# Editing a nanobody against ribosomal protein bS20

The surface this nanobody covers is mostly helical, with a short loop along one side. Positively charged lysines and arginines are scattered across it, among leucines, isoleucines and a few neutral polar residues. It belongs to small ribosomal subunit protein bS20 from a candidate division Zixibacteria bacterium.

Target sequence: MPQHKSAIKRMKTSRLARQRNKRVKTSIRSALKTFNSEKNPENLKTVAKVLDKAALKNVIHKNKAARLKSRLAKTVASQTK

Starting nanobody: QVQLQESGGGLVQAGGSLRLSCAASGTDFFILPSGWYRQAPGKEREFVATIDLLGKTKYADSVKGRFTISRDNAKNTVYLQMNSLKPEDTAVYYCAVEALVFDDPISLQDYWGQGTQVTVSS

Predicted structure:
């Protein structure tokens, strides 16, 4: 009996995590699309915020998020000068 | 996953030209910098050219002035225009991209094509 309840809880928790991760991924796609069309400090800030949230939720590894933020920041720095 | 397909290789006479293409395909990816590398028989793979998100290009000294890298973002395709070819340019040419792939977790890594042979005869 307890094994069946634990399995049901794990399945529900796994599905909720997948739904949360899907929303996080959609936020990243959207922010990147906007940034790619207009590479400015406002849109960079939006991408960075979404990437930081994604790293906290383990949707992207923090080292990968940091590397991506750095590459995008170089793009903005080149244009504002 | 991202798959890269090179094309445009072949046999050409010294002084001739070739245009290599590298088409990226797959699901849920965002391409960052792209590049071309080459490997001659018995030698290590060497850098040829790169292009970044801004379209800023970089070239190996041995190909400067002869090769031009470009990108068509709408087609997810990177090109290498090779002019004034020399026998020393004979190699397998590989395209490589760094791509963000929306997996679980999201990955940021390098992807390589299978290579296309370029042979320059004297």
């Amino acid at each position: 009996m307890p094994q069946h309840k634990s399995a049901i809880k794990r399945m529900k928790t796994s599905r909720l995590a997948r739904q949360r991760n899907k929303r996080v991924k959609t936020s990243i796609r959207s922010a990147l699309k906007t940034f790619n069309s207009e590479k400015n400090p406002e849109n960079l800030k939006t991408v960075a915020k979404v990437l930081d949230k994604a790293a906290l939720k383990n949707v992207i590894h923090k080292n990968k998020a940091a590397r991506l933020k750095s590459r995008l920041a170089k793009t903005v720095a080149s244009q504002t000068k | 996953q991202v798959q890269l397909q090179e094309s445009g290789g072949g046999l050409v006479q010294a002084g001739g030209s070739l245009r290599l293409s590298c088409a990226a395909s797959g699901t849920d990816f965002f391409i960052l910098p792209s590049g071309w590398y080459r490997q001659a028989p018995g030698k290590e793979r060497e850098f040829v050219a790169t292009i970044d998100l801004l379209g800023k290009t970089k070239y190996a000294d041995s190909v400067k002035g002869r090769f031009t890298i470009s990108r068509d973002n709408a087609k997810n395709t990177v090109y290498l225009q090779m002019n004034s070819l020399k026998p020393e340019d004979t190699a397998v040419y590989y395209c490589a991209v760094e791509a963000l792939v929306f997996d679980d977790p999201i990955s940021l890594q390098d992807y390589w094509g299978q290579g296309t042979q370029v042979t320059v005869s004297s």

Every structure and outcome here comes from a structure prediction model, and none from a binding experiment. Numbering is sequential along each chain, with no antibody scheme applied. Each mutant is built on the running best and compared with it, and all edits fall in the nanobody's binding loops, CDR1, CDR2 and CDR3.

## L54Y and D104E

What do a tyrosine in CDR2 and a longer acid in CDR3 do?

Prediction: Computed binding holds about level, so the starting design stays. Binder Leu54 lies against target Thr75 and Gln79, while tyrosine meets Thr75 and Ser78. Glutamate at 104 keeps the salt bridge to target Lys25, suggesting that either acid can reach it.

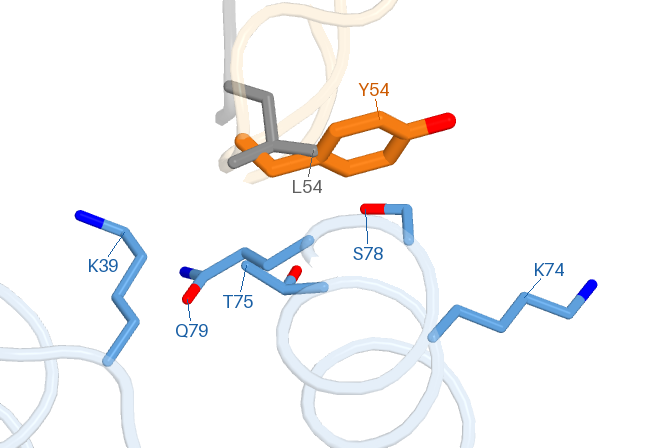
L54Y near target Thr75, Ser78 and Gln79, with the old side chain in gray, the new one in orange and target residues in blue. Here and below, any dashes link polar atoms that lie close in one sampled model; the text goes by what most predictions agree on, which may be fewer bonds.

## L32A and F102V

How do smaller hydrophobic residues in CDR1 and CDR3 fare?

Prediction: The mutant underperforms in silico. Binder Leu32 normally touches target Leu68, and binder Phe102 spreads over target Lys25, Ile28 and Arg29. Trimming both probably buries less surface, though the model cannot place this mutant reliably.

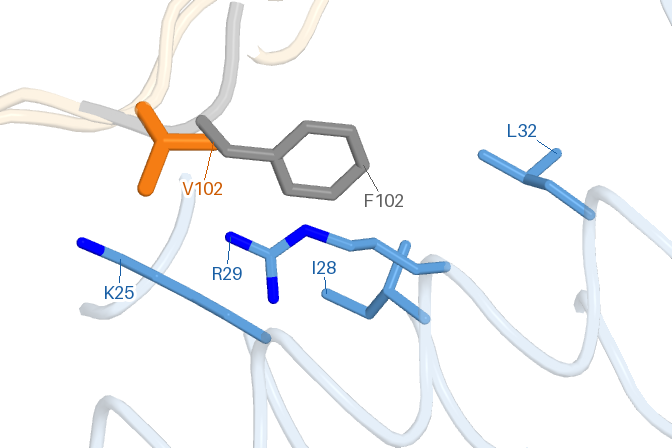
F102V laid onto the earlier pose, beside target Lys25, Ile28 and Arg29.

## D28S, F30L, I106N and Q109Y

What follows from a pair of edits in CDR1 and another in CDR3?

Prediction: Computed binding goes down. In the running best, binder Asp28 pairs with target Arg29, binder Phe30 rests on target Asn36, and binder Ile106 nestles against target Lys25, Val59 and Ile60. Binder Gln109 has no lasting contact. The new pose is uncertain, but losing a charge and putting an amide beside hydrophobic residues are both plausible costs.

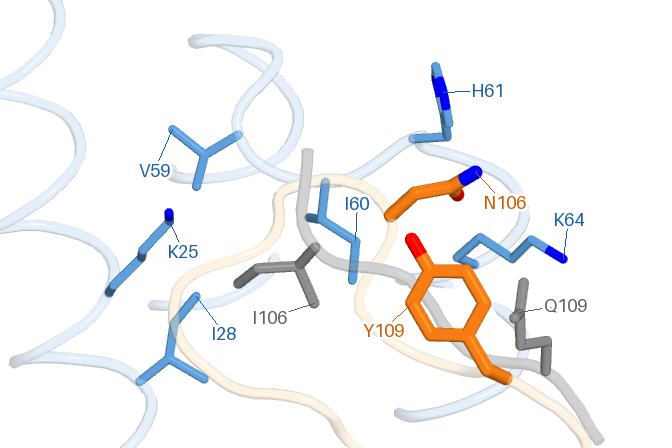
I106N and Q109Y laid onto the earlier pose, near target Lys25, Val59, Ile60 and Lys64.

## L32I, L100F, D104E and L108A

What happens when three leucines change along with the acid at 104?

Prediction: These edits are predicted to impair binding. Binder Leu32 and Leu100 share target Leu68, while binder Leu108 lies along target Lys64 and Arg67, whose long carbon stems offer hydrophobic surface. No dependable pose emerges. Since D104E appeared earlier in a neutral mutant, the leucine edits are the likelier cause.

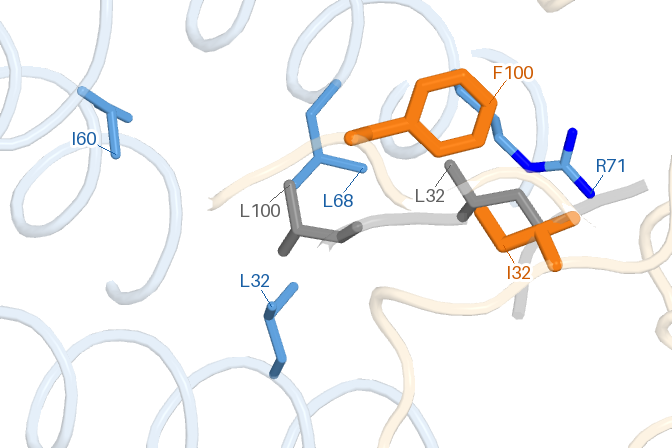
L100F and L32I with target Leu32, Ile60, Leu68 and Arg71.

## E98Y and F102H

How does CDR3 respond to a tyrosine and a histidine?

Prediction: Computed binding drops sharply. Tyrosine cannot reproduce the salt bridges from binder Glu98 to target Arg67 and Arg71, and histidine is more polar than the phenylalanine that covered target Ile28. Either could matter, and the mutant's placement is too doubtful to tell.

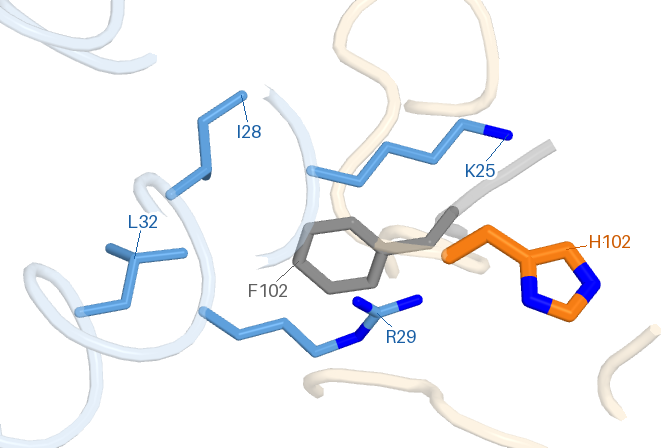
F102H laid onto the earlier pose, with target Lys25, Ile28 and Arg29.

## D28N, F30T, L32V and P105V

What if CDR1 is reworked and CDR3 trades its proline for valine?

Prediction: This combination underperforms in silico. It removes the charge facing target Arg29, shrinks the side chains on target Asn36 and Leu68, and replaces the proline against target His61. Without a trustworthy pose, the effects cannot be separated.

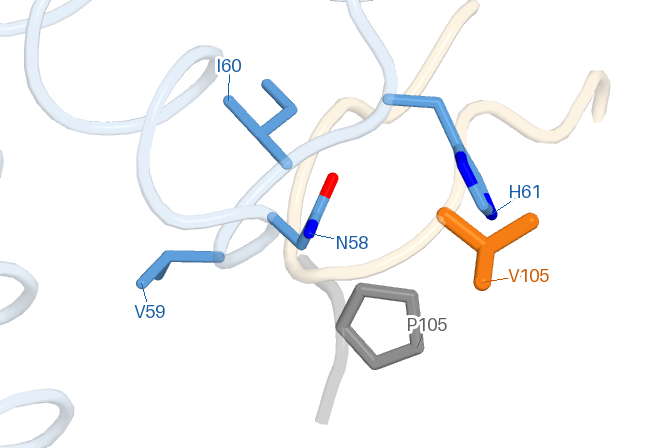
P105V laid onto the earlier pose, beside target Asn58, Val59, Ile60 and His61.

## L53I and P105D

What comes of isoleucine in CDR2 and another acid in CDR3?

Prediction: The pair is predicted to impair binding. Binder Leu53 only grazes target Leu72 and Thr75, whereas binder Pro105 sits against target His61. Aspartate may give up that packing and loosen the loop, but the model settles on no clear arrangement.

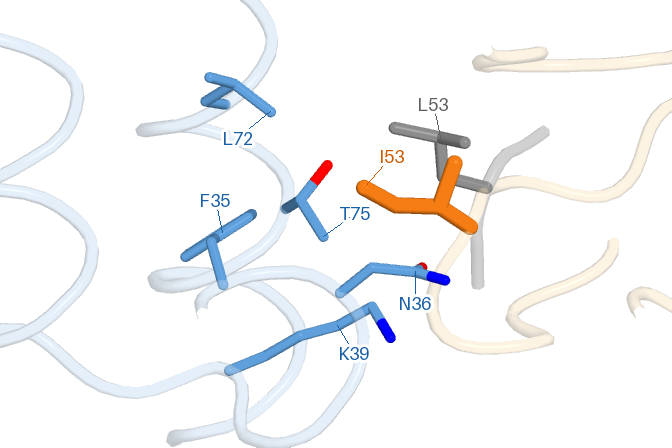
L53I among target Phe35, Lys39, Leu72 and Thr75.

## L53F and P105D

And if the same aspartate comes with phenylalanine at 53?

Prediction: Computed binding again goes down. The pose is unresolved, so it is unknown whether the ring reaches target Leu72 or Thr75. The shared P105D is a reasonable suspect, although it is never tested alone.

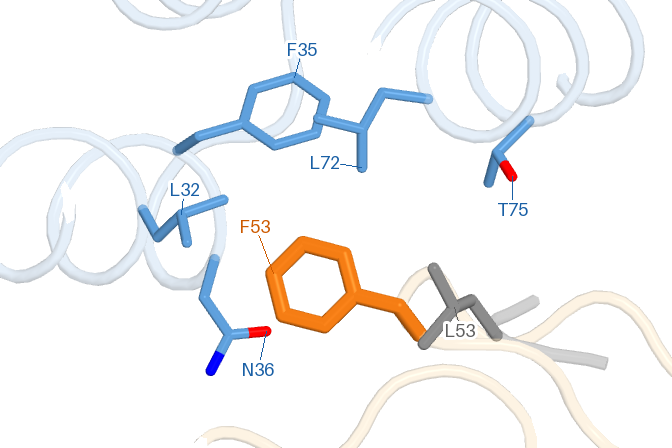
L53F among target Phe35, Asn36, Leu72 and Thr75.

## I106V

What difference does a single carbon in CDR3 make?

Prediction: The mutant outperforms the starting design in silico and becomes the running best. Like isoleucine, valine touches target Lys25, Val59 and Ile60 and keeps a backbone-to-backbone hydrogen bond with Val59. Elsewhere, binder Leu54 gains contact with target Ser78. The smaller branched side chain may fit more comfortably, but the unchanged local contacts do not explain the gain.

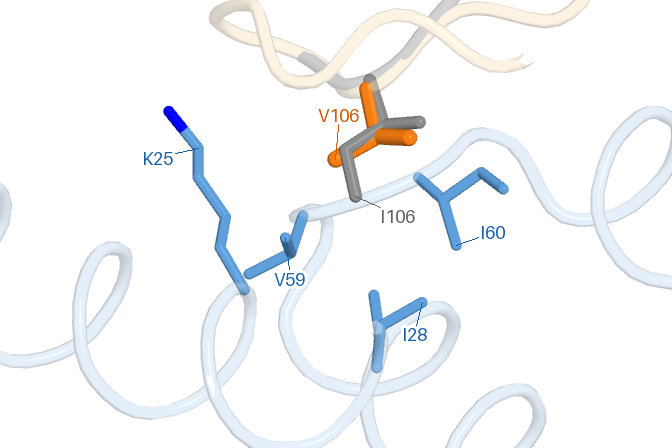
I106V with target Lys25, Ile28, Val59 and Ile60.

## L32G, E98D, D103S and D104N

What is the effect of glycine at 32 plus edits to the acids of CDR3?

Prediction: The mutant underperforms by a wide margin in silico. Glycine has no side chain to offer target Leu68, the shorter acid at 98 may struggle to reach target Arg67 and Arg71, and asparagine at 104 cannot form a salt bridge with target Lys25. Binder Asp103 held that lysine through its backbone, which serine could also do. These are inferences, as the complex is not modelled with confidence.

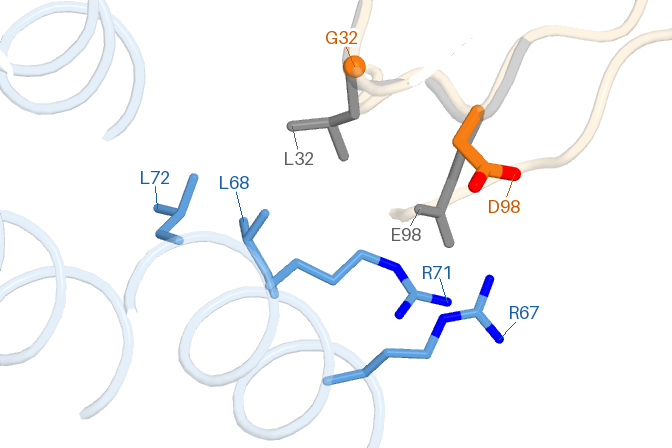
E98D and L32G laid onto the earlier pose, near target Arg67, Leu68 and Arg71.

## D28G, K58E, V101T and V106N

How do edits spread across all three loops play out?

Prediction: Computed binding falls steeply. Binder Lys58 and Val101 have no consistent partners, but binder Asp28 pairs with target Arg29, and binder Val106 fits against target Val59 and Ile60. The new pose is unreliable. As before, losing the acid at 28 coincides with asparagine at 106, so neither can be singled out.

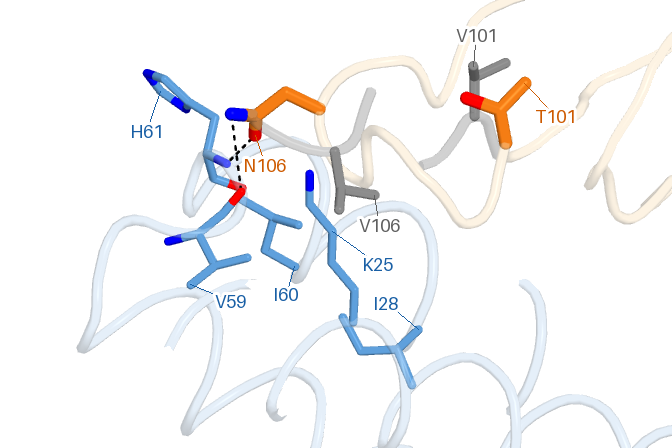
V106N and V101T near target Lys25, Ile28, Val59 and Ile60.

## F29Y, L54A, P105E and V106I

What happens when isoleucine returns to 106 in new company?

Prediction: The set is predicted to impair binding severely. It undoes the favorable valine, replaces the proline on target His61 with an acid, and shortens binder Leu54, which now touches target Lys39, Thr75, Ser78 and Gln79. Binder Phe29 has no stable contact to lose. No convincing pose results, though an acid at 105 again accompanies a decline.

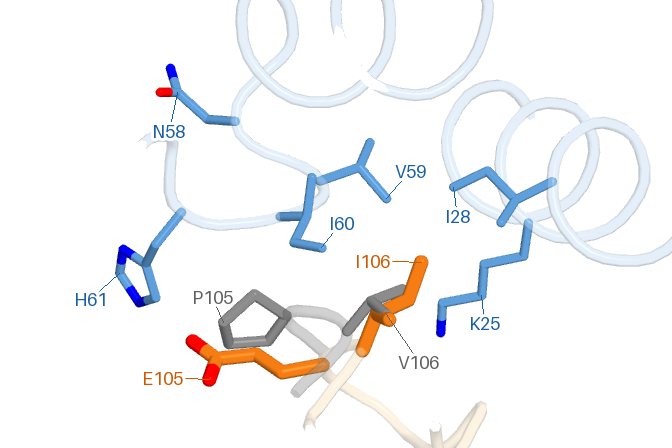
V106I and P105E with target Lys25, Val59, Ile60 and His61.

## F30Y and L54G

What do an added hydroxyl in CDR1 and a glycine in CDR2 bring?

Prediction: Computed binding goes up greatly, and both edits join I106V in the running best. Binder Tyr30 keeps the ring's packing on target Leu32 and Asn36 and adds a hydrogen bond to Asn36. Binder Gly54 merely brushes target Lys39, Thr75 and Gln79. Glycine may relieve crowding or let CDR2 bend differently, but this mutant cannot apportion the credit.

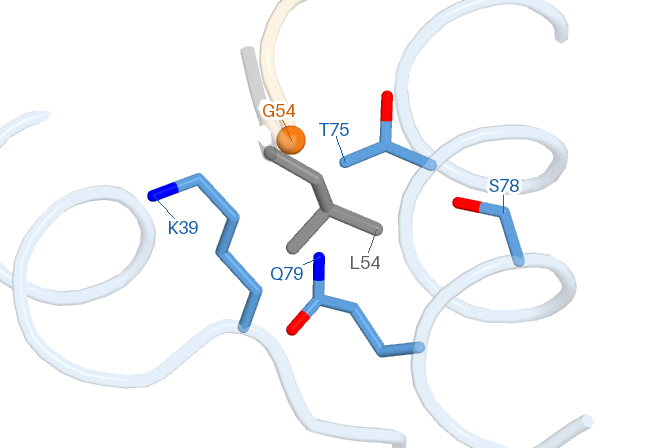
L54G beside target Lys39, Thr75, Ser78 and Gln79.

## F29Y, Y30F, G54A and P105K

What if the CDR1 aromatics swap places, with alanine at 54 and lysine at 105?

Prediction: Computed binding is about the same, and the running best stands. Binder Phe30 keeps its packing without the hydrogen bond, binder Tyr29 finds no regular partner, and binder Ala54 touches target Gln79. Binder Lys105 leaves target His61 to lie on target Val59 and hydrogen-bond to the backbone of target Asn58, while binder Asp104 loses its salt bridge to target Lys25. Gains and losses may cancel.

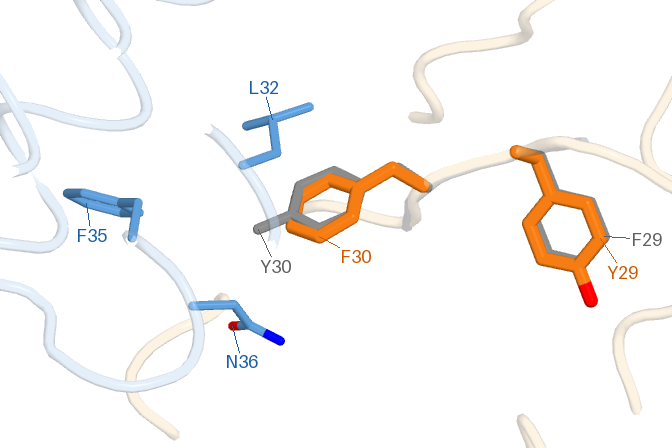
Y30F and F29Y with target Leu32, Phe35 and Asn36.

## Y30F, K56R, D103G and S107D

How does phenylalanine at 30 fare with arginine at 56 and a relocated CDR3 acid?

Prediction: This mutant outperforms the running best in silico, and all its edits carry forward. Binder Asp107 forms a salt bridge with target Lys64, where serine had no persistent contact. Binder Gly103 keeps the backbone hydrogen bond to target Lys25, and binder Arg56 touches target Ser78 as lysine did. Position 30 loses its hydrogen bond to target Asn36 but stays packed. The new salt bridge is an appealing explanation, though it is not isolated.

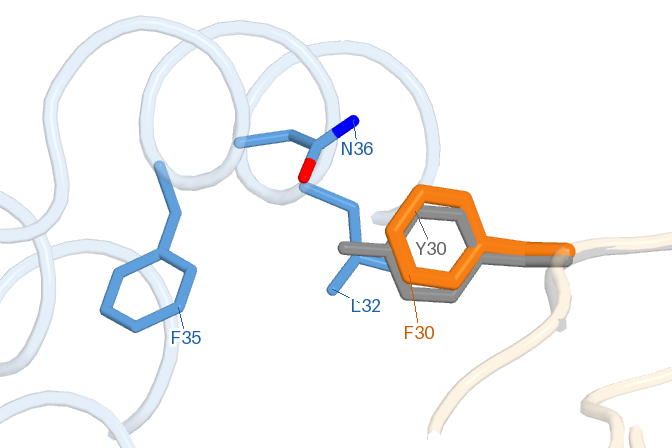
Y30F beside target Leu32, Phe35 and Asn36.

## F30S and E98Y

What results from removing a ring at 30 and adding one at 98?

Prediction: Computed binding goes down a long way. Binder Ser30 no longer holds target Leu32 and Asn36. Binder Tyr98 still leans on target Arg71, but the salt bridges to it and to target Arg67 vanish. Both mutants carrying E98Y fall heavily, suggesting that packing cannot replace charge here, although each also loses a phenylalanine.

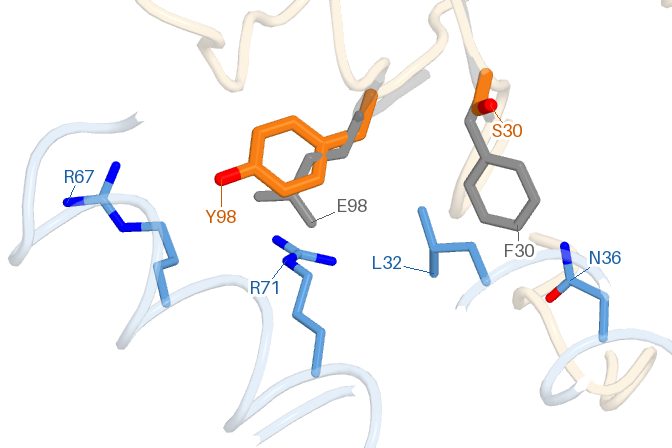
E98Y and F30S with target Leu32, Asn36, Arg67 and Arg71.

## L32F, D52T, D107Y and L108D

What about rings at 32 and 107, threonine at 52 and an acid at 108?

Prediction: The mutant strongly underperforms in silico. Tyrosine removes the charge paired with target Lys64, and aspartate replaces the leucine lying across target Lys64, Arg67 and Leu68. Phenylalanine may crowd that same Leu68, while binder Asp52 had only skimmed target Ser78. With the pose in doubt, one reading is that even a basic patch needs its acids in particular places.

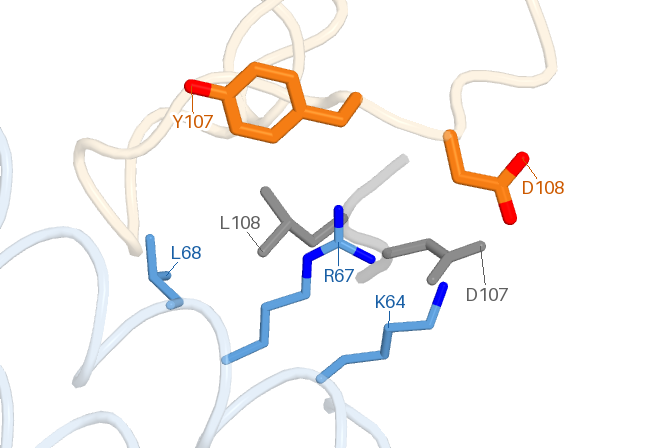
L108D and D107Y laid onto the earlier pose, with target Lys64, Arg67 and Leu68.

## K58R and L100V

What do conservative edits in CDR2 and CDR3 change?

Prediction: The mutant roughly matches the running best in silico and is not carried forward. Binder position 58 still has no firm contact, and valine at 100 still reaches target Leu68. Packing lapses between binder Val106 and target Val59, and between binder Leu108 and target Lys64, at no evident cost.

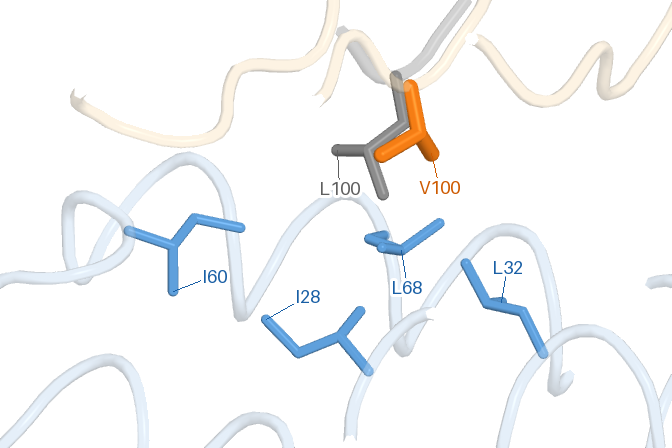
L100V among target Ile28, Leu32, Ile60 and Leu68.

## The design with L54G, K56R, D103G, I106V and S107D

The overall best design: QVQLQESGGGLVQAGGSLRLSCAASGTDFFILPSGWYRQAPGKEREFVATIDLGGRTKYADSVKGRFTISRDNAKNTVYLQMNSLKPEDTAVYYCAVEALVFGDPVDLQDYWGQGTQVTVSS

It far outperforms the starting nanobody in silico, and its interface is modelled confidently. Position 30 is back to phenylalanine. In CDR2, Leu53 now rests on target Phe35 and Lys39, and the backbone of binder Gly54 hydrogen-bonds to target Gln79.

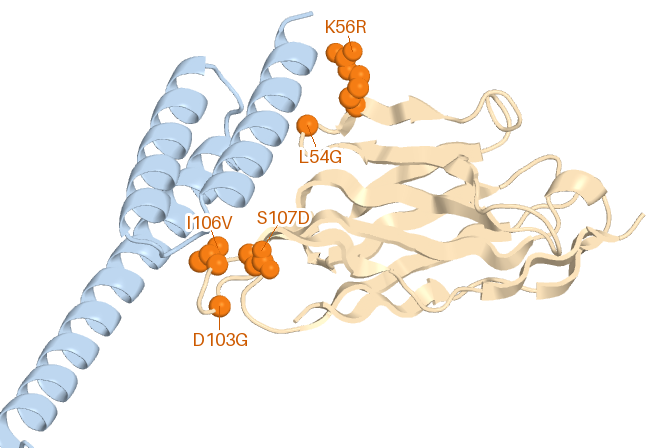
The final complex, with the target in pale blue, the binder in pale orange and side chains that differ from the start as orange spheres.

## What this target wants from a binder

The predictions favor acids placed opposite the target's basic residues: binder Asp28 at target Arg29, Glu98 at target Arg67 and Arg71, and Asp107 at target Lys64. Either acid at binder position 104 reaches target Lys25, though one mutant loses that bridge without a net penalty.

They also favor hydrophobic packing between the charges. Binder Leu32, Leu108 and a leucine or valine at 100 gather around target Leu68. Binder Phe102 covers target Ile28 and Arg29, and phenylalanine or tyrosine at 30 covers target Leu32 and Asn36. At binder position 106, valine is preferred to isoleucine, the only preference established by a lone edit. Glycine serves at 54 and 103, where the backbone makes the hydrogen bonds.

The predictions disfavor mutants that replace Glu98 or Phe102, alter binder Leu32 or Leu108, or put an acid at 105 or asparagine at 106. Those edits all came in combinations, so each warning is provisional. Overall, computed binding is best when added negative charge has a specific partner and leaves the hydrophobic contacts intact.